The target was a cell wall hydrolase from Ralstonia pickettii, possibly a single domain of it, and the binder was a nanobody. All structures and binding effects here were computed, and none was measured experimentally.

Target sequence: MVLTTALLCMALNVYHEGRGEPTAGQVAIALTTMNRARHDSGKVCEVVMAEKQFSWTNRLVARRKDGWEIQHGAMPRDQKAWRKARVIATLALKGMLGDFTRGATHYHAKSVSPAWSKKMPRTFAYGNHVFYRHV

Starting nanobody: QVQLQESGGGLVQPGGSLRLSCAASGFIFEVLDMRWYRQAPGEEREFVAFIGPVEGTTNYADSVKGRFTISRDNGKNTLYLQMNSLKPEDTAVYFCVAIYGRGRESWGQGTQVTVSS

Backbone model:
């Protein structure tokens, strides 16, 4: 499958990164992505597919002339979760979600302690994730 | 397009209790900023209570503090207002309000609460 739209890129990122998270955690992932894209929908796919930013993209996504090619292993298998991720992505792209993450641009699972997190203000925590803003 | 429907209003004696409900649809409930407002006859709408998204931070108007409790059930997409120690001055139409991105507001139709002997 070749991704050519911000909606699909955002929805896939929410689906993979937010698997097992409560709804507000999934929304926080979408808001963080929008903040990194500086609210420019044209930059969303670039933000999502940036090398080494999201582990699900590393061996499952390839740059193409007209978009990104997604390997079969990255395609959503849980249709209920996929429908929910698309709804969240749509609302985020339309600016219909208030940014309760306070401008977060980074996050990590609570189970890890990345070195970069020690240098960034923590802005929000929910579910299994802690959120940070780049200063 | 948040849709809100209040219920649970009615007539109650002074000192009594009442629980209002507000069913929400058409949006992701748990990320909404939710509020109760009220409007007595001939008065302007008055803030009653607030519950924030996610962590559920609450705030109350001074006139209801200690007597009213706002809460939410994100699993049922429902906002609540528990009203205790009701007084005649609490008589009003109570409105459920949702606030979301770009300052958008959605208001319910209101439910009447009457506190009288």
């Amino acid at each position: 499958m070749v991704l050519t739209t911000a909606l699909l890129c955002m929805a896939l990122n929410v689906y993979h990164e937010g698997r097992g998270e409560p709804t507000a955690g999934q929304v926080a992932i979408a808001l963080t992505t929008m903040n990194r894209a500086r609210h420019d929908s044209g930059k969303v796919c670039e933000v999502v597919m940036a090398e080494k930013q999201f582990s699900w993209t590393n061996r499952l996504v390839a740059r193409r002339k007209d978009g990104w090619e997604i390997q079969h292993g990255a395609m959503p298998r849980d249709q209920k979760a996929w429908r929910k991720a698309r709804v969240i992505a749509t609302l985020a792209l339309k600016g219909m979600l208030g940014d309760f993450t306070r401008g977060a641009t980074h996050y990590h699972a609570k189970s890890v302690s990345p070195a970069w997190s020690k240098k960034m203000p923590r802005t929000f925590a929910y579910g299994n994730h802690v959120f940070y803003r780049h200063v | 397009q948040v849709q809100l429907q209040e219920s649970g209003g009615g007539l109650v004696q002074p000192g009594g209790s009442l629980r209002l409900s507000c069913a929400a649809s058409g949006f992701i409930f748990e990320v909404l900023d939710m509020r109760w407002y009220r409007q007595a006859p001939g008065e302007e709408r008055e803030f009653v209570a607030f519950i924030g998204p996610v962590e559920g931070t609450t705030n109350y108007a001074d006139s209801v503090k200690g007597r009213f409790t706002i809460s939410r059930d994100n699993g049922k997409n429902t906002l609540y207002l528990q009203m205790n120690s009701l007084k005649p001055e609490d008589t009003a139409v109570y409105f459920c309000v949702a606030i979301y991105g770009r300052g958008r507001e959605s208001w319910g139709q209101g439910t009447q609460v009457t506190v009288s002997s």

Numbering runs sequentially along each chain and follows no antibody scheme. The starting design touched the target with all three CDR loops. In CDR1, F27 lay against target L91, M96 and L97, and I28 against target T23 and L91. Binder E30 met target T23 and A24, hydrogen bonding to the A24 backbone, while binder V31 contacted target A24, V27 and F100. In CDR2, P53 rested on target F100, and V54 on target A24, F100, F124 and Y126. In CDR3, Y100 leaned on target M96, and G101 made a backbone-to-backbone hydrogen bond with it.

Each mutant carried one or more binder swaps and was compared with the running best.

## Mutant 1

Y100S+G101L ranked lower than the start. The mutant could not be placed reliably on the target. Serine removed the ring that had covered target M96, and leucine added bulk where glycine had bonded to the M96 backbone, so either could have been responsible.

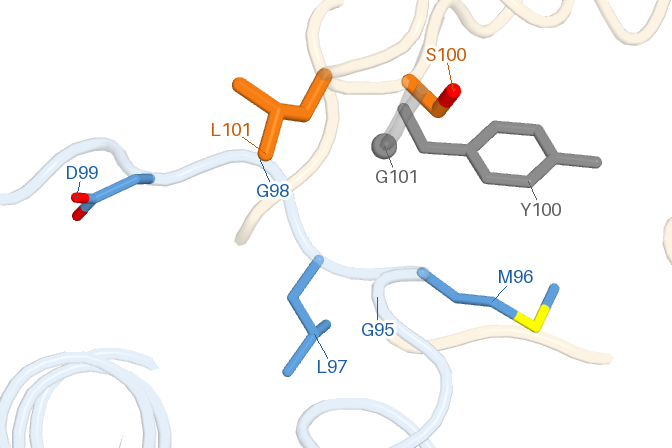
Y100S+G101L laid onto the earlier pose near target M96 and L97, with old side chains gray, new ones orange and target residues blue. Dashes in these pictures mark polar contacts in a single prediction; a bond that most other predictions lack is treated as absent in the text.

## Mutant 2

Computed binding went down with F27M+V31K, and the pose was uncertain. Methionine replaced the CDR1 ring beside target L91, M96 and L97. Lysine brought a charge toward the nonpolar target A24, V27 and F100, a plausible mismatch that was not tested alone.

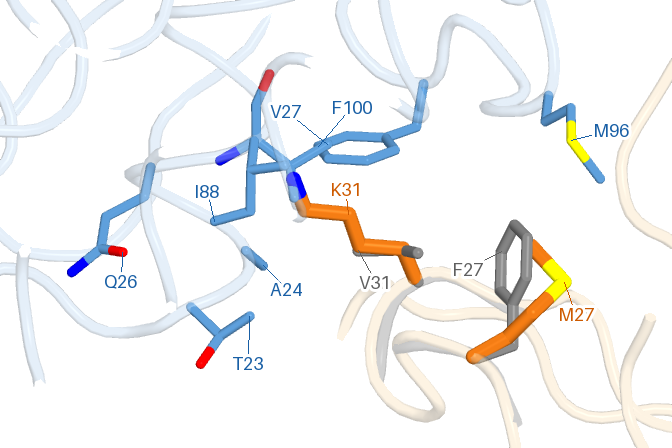
F27M+V31K laid onto the earlier pose near target A24, V27, M96 and F100.

## Mutant 3

F27L+I28M+Y100L ranked about level with the start, which stayed the running best. All three new side chains were hydrophobic, which may have suited the surface around target L91 and M96, but no dependable pose emerged to support that reading.

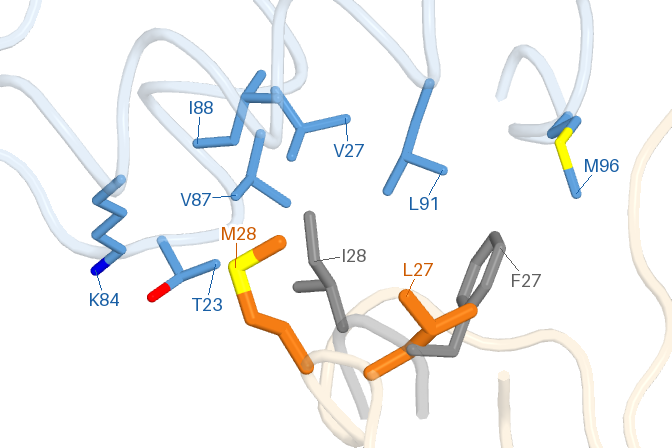
F27L and I28M near target T23, L91 and M96.

## Mutant 4

V54E+E55F underperformed in silico. Binder V54 had nestled among target A24, F100, F124 and Y126, whereas E55 only grazed F124. Placing a carboxylate among those rings was probably costly, although the swaps came together and the new contacts were unresolved.

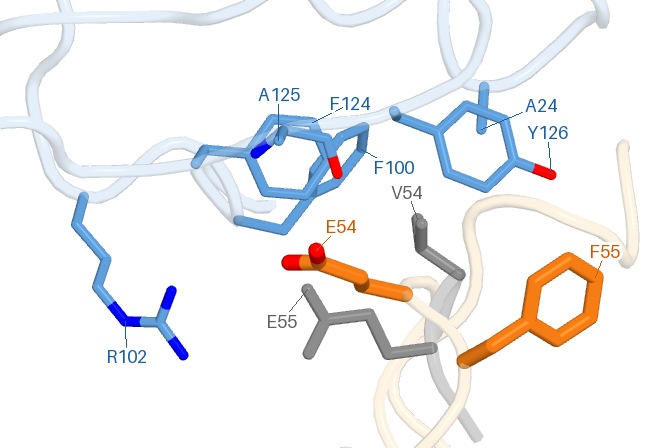
V54E+E55F near target A24, F100, F124 and Y126.

## Mutant 5

Predicted affinity fell with F27V+E30Y, which had no well-defined pose. Valine offered less surface to target L91, M96 and L97, and tyrosine replaced the glutamate that had bonded to the target A24 backbone. Either change might have loosened CDR1.

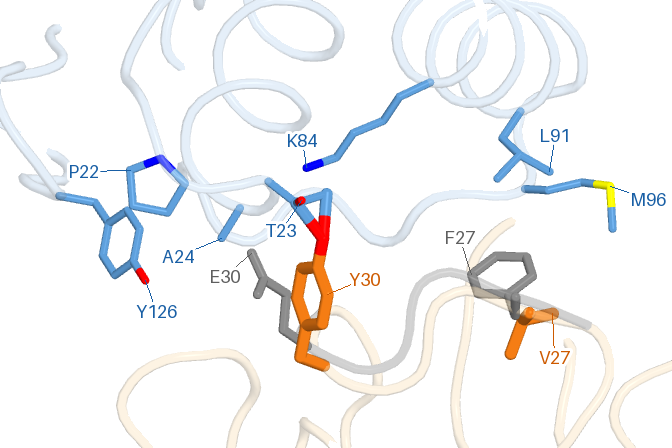
F27V+E30Y near target T23, A24, L91 and M96.

## Mutant 6

F27T+V31I+Y100R was computed to be unfavorable. It exchanged two binder rings near target M96 for polar or charged side chains and enlarged the valine facing target A24, V27 and F100. With the placement in doubt, no single cause could be identified.

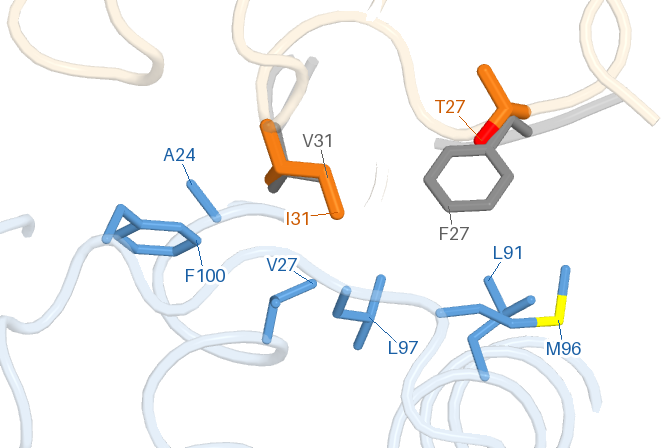
F27T and V31I near target A24, V27, L91 and F100.

## Mutant 7

Y100F outperformed the start in silico and became the running best. The CDR3 ring still rested on target M96, now without its hydroxyl, and a wholly nonpolar ring may have suited the methionine better. Elsewhere, binder R104 gained a hydrogen bond to the target G95 backbone, while binder I28 lost touch with target T23.

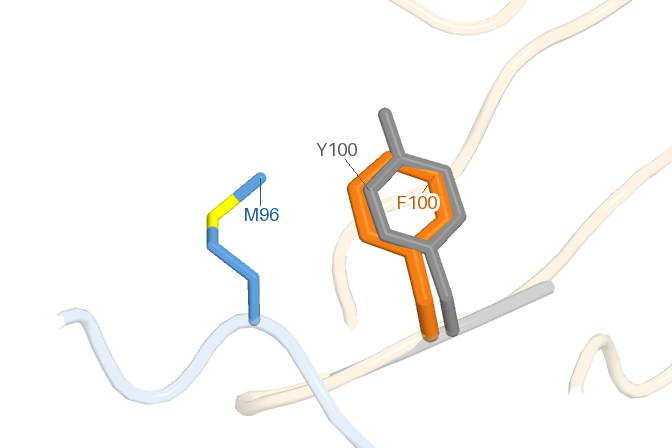
Y100F beside target M96.

## Mutant 8

L32Q+E55W ranked far lower than the running best. Neither binder L32 in CDR1 nor E55 in CDR2 had held a lasting target contact, and the mutant had no trustworthy pose. The contacts did not explain the drop.

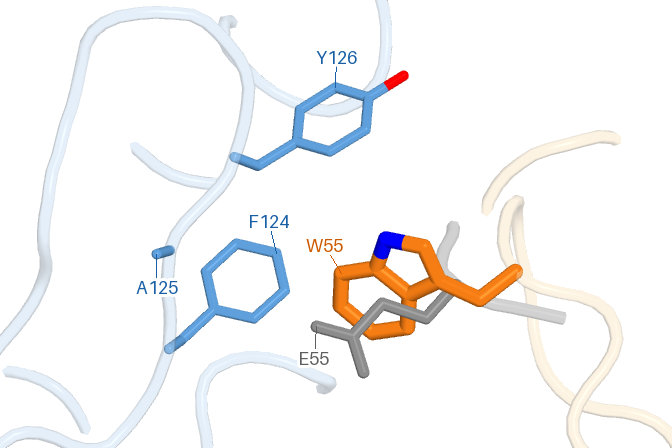
E55W near target F124, A125 and Y126.

## Mutant 9

Computed binding went up with L32Q+V54I+E55W, and all three swaps were carried forward. Binder Q32 formed a hydrogen bond to the target G98 backbone, which leucine's side chain could not offer. Binder I54 kept valine's partners, target A24, F100, F124 and Y126, while W55 made no persistent contact.

Only V54I separated this mutant from the previous one, so it was decisive in this background. Its extra carbon may have filled the aromatic patch better and steadied the pose. Meanwhile, binder R102 reached target H39, and binder R104 bonded to the target K94 backbone and lay against G95. Binder F27 let go of target L91, M96 and L97.

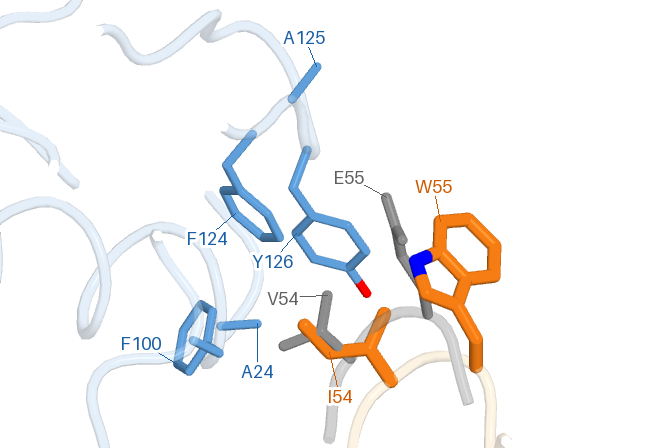
V54I and E55W near target A24, F100, F124 and Y126.

## Mutant 10

Predicted affinity fell sharply with F100H. Binder F100 by now covered both target M96 and L97, but histidine kept only M96. The smaller, more polar ring was probably a poorer match for this hydrophobic loop.

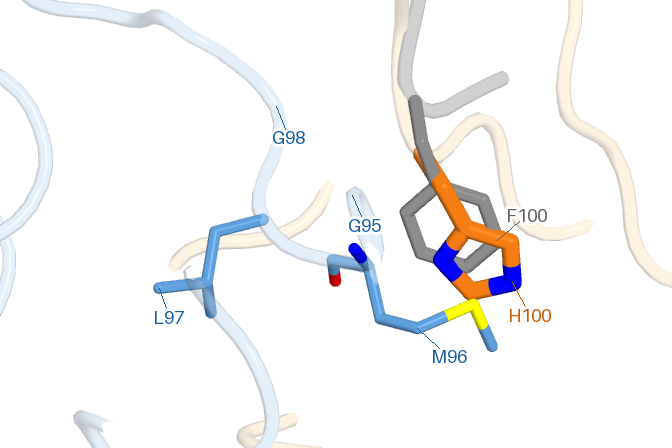
F100H beside target M96 and L97.

## Mutant 11

V31L was computed to be strongly unfavorable and left the pose unresolved. Binder V31 had fitted against target A24, V27 and F100. Leucine is also hydrophobic but longer and differently branched, which suggested that this site had little spare room.

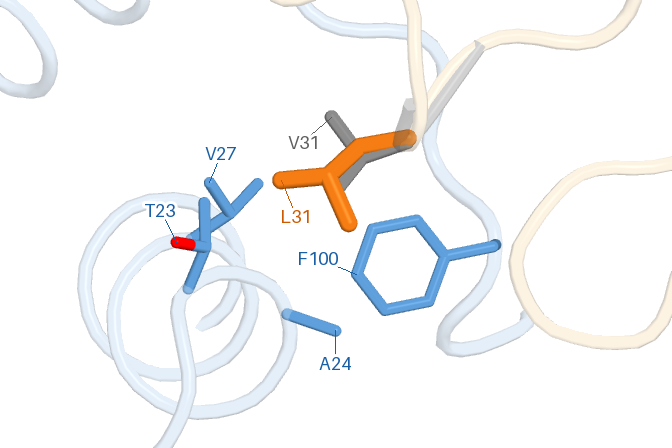
V31L laid onto the earlier pose near target T23, A24, V27 and F100.

## Mutant 12

I99V+R104Q ranked lower. Binder position 99 had no regular target contact before or after. Binder Q104 preserved the hydrogen bond to the target K94 backbone but lost arginine's packing against G95. The shorter reach may have mattered, though an effect of I99V on CDR3 shape could not be excluded.

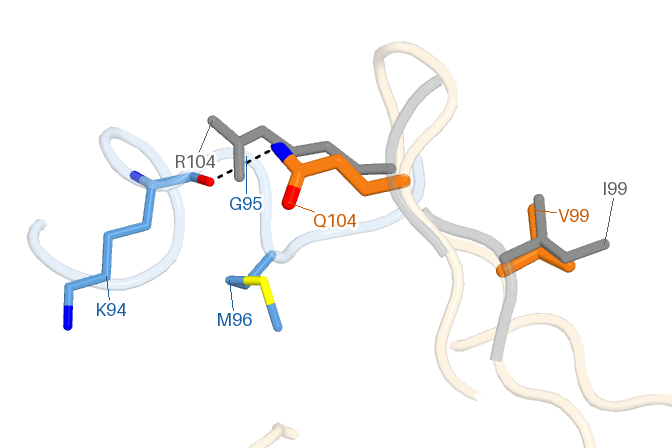
I99V+R104Q near target K94, G95 and M96.

## Mutant 13

Computed binding went down steeply with F100G, and the nanobody no longer had a reliable placement. Glycine removed the whole side chain that had covered target M96 and L97, and may also have made CDR3 more flexible.

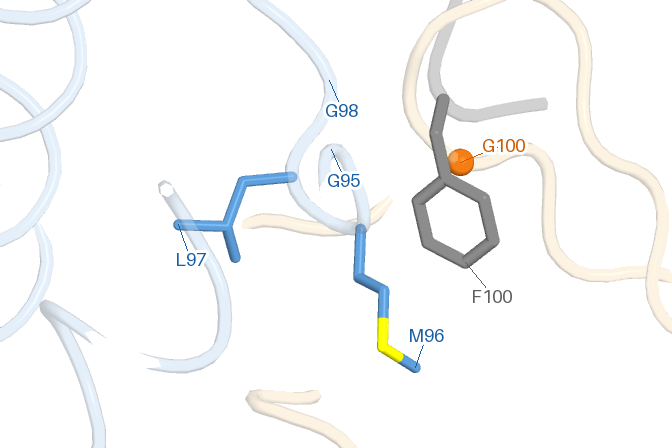
F100G near target M96 and L97.

## Mutant 14

G26D+I28L+F100R underperformed by a wide margin in silico. Binder D26 lost glycine's faint contact with target L91, and L28 only brushed target T23 and L91, where isoleucine had packed on L91. Binder R100 skimmed target L91 and M96 instead of covering M96 and L97.

The pose shifted, bringing binder F27 onto target T23, K84 and V87. Binder Q32, I54 and R102 parted from target G98, A24 and H39, respectively. Losing the CDR3 ring probably contributed, given the single swaps there.

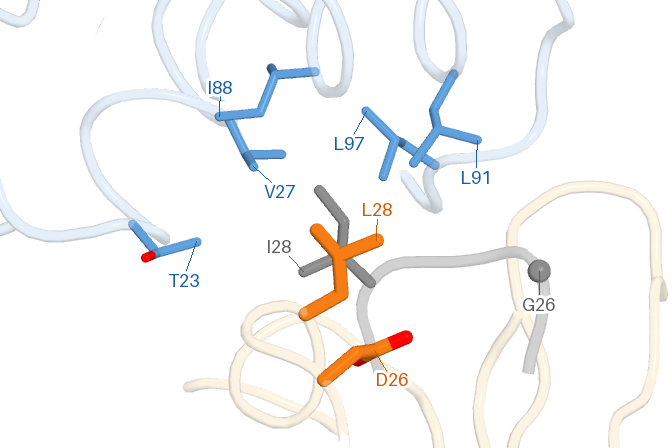
G26D and I28L near target T23, I88 and L91.

## Mutant 15

I28F+R102Y ranked far lower, with no credible pose. Binder I28 had rested on target L91, and binder R102 on target H39. Rigid rings may have fitted these sites poorly, but the two effects could not be separated.

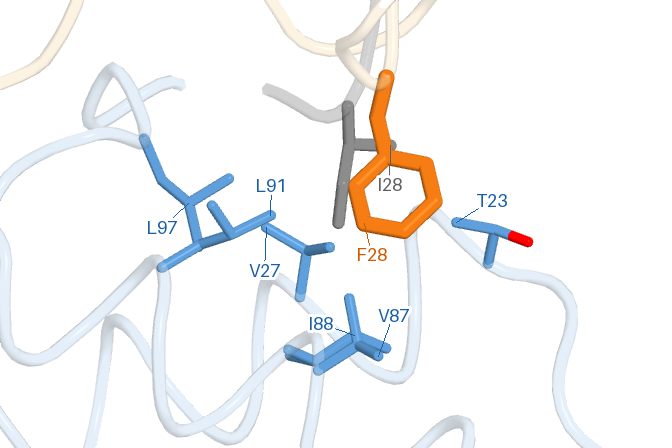
I28F near target T23, V27, I88 and L91.

## Mutant 16

Predicted affinity rose with P53A+G56R, which became the running best. Binder A53 gave up proline's light contact with target F100, position 56 had no stable contact before or after, and binder I54 lost target A24. These contacts did not account for the gain. Replacing a proline and a glycine may have altered the shape of CDR2.

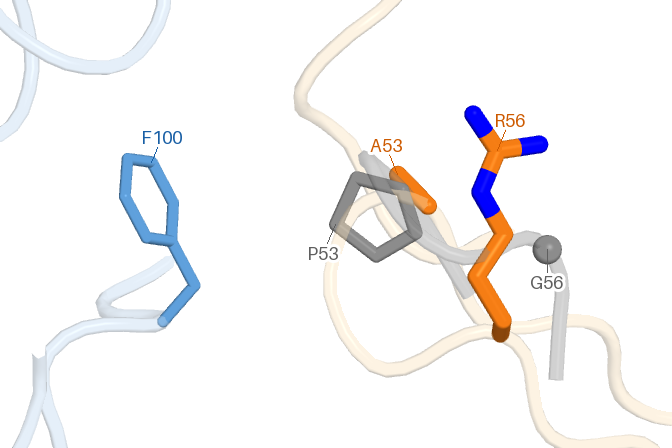
P53A+G56R near target F100.

## Mutant 17

W55Y left computed binding essentially unchanged, so tryptophan was kept. By this stage, binder W55 hydrogen bonded to the target F100 backbone and lay against target R102 and F124. Tyrosine did the same, suggesting that either aromatic hydrogen bond donor could serve.

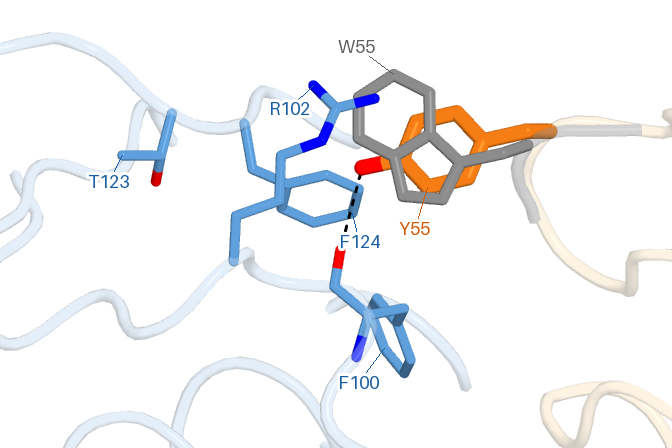
W55Y near target F100, R102, T123 and F124.

## The resulting design

Mutant 16 was the overall best, carrying L32Q+P53A+V54I+E55W+G56R+Y100F. It ranked far higher than the start in predicted binding, and its modelled interface was confident.

Final nanobody: QVQLQESGGGLVQPGGSLRLSCAASGFIFEVQDMRWYRQAPGEEREFVAFIGAIWRTTNYADSVKGRFTISRDNGKNTLYLQMNSLKPEDTAVYFCVAIFGRGRESWGQGTQVTVSS

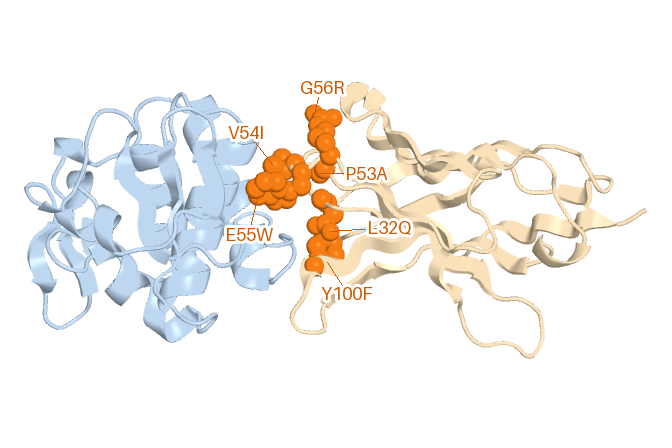
The whole final complex, with the target pale blue, the binder pale orange and side chains that differ from the start as orange spheres.

## What the predictions favored

The predictions favored hydrophobic side chains of the right shape, flanked by hydrogen bonds to the target backbone. The clearest preferences were phenylalanine at binder position 100, covering target loop residues M96 and L97, and compact valine at binder position 31, against target helix residues A24 and V27 and loop residue F100. Isoleucine at binder position 54, on target F100 and strand residue F124, was preferred to valine when Q32 and W55 were present.

Around this core, binder Q32 bonded to the target G98 backbone, and tryptophan or tyrosine at binder position 55 bonded to the target F100 backbone while packing on target R102 and F124. Binder I28, E30 and R102 completed the interface at target L91, T23 and H39, respectively, though none was varied alone. Binder A53 and R56 were favored as a pair without steady contacts of their own.

The predictions argued most clearly against histidine or glycine at binder position 100 and leucine at 31. With less certainty, because these swaps came in combinations, they also argued against charged side chains at binder positions 31, 54 and 100, and against installing rings at 28 and 102 together.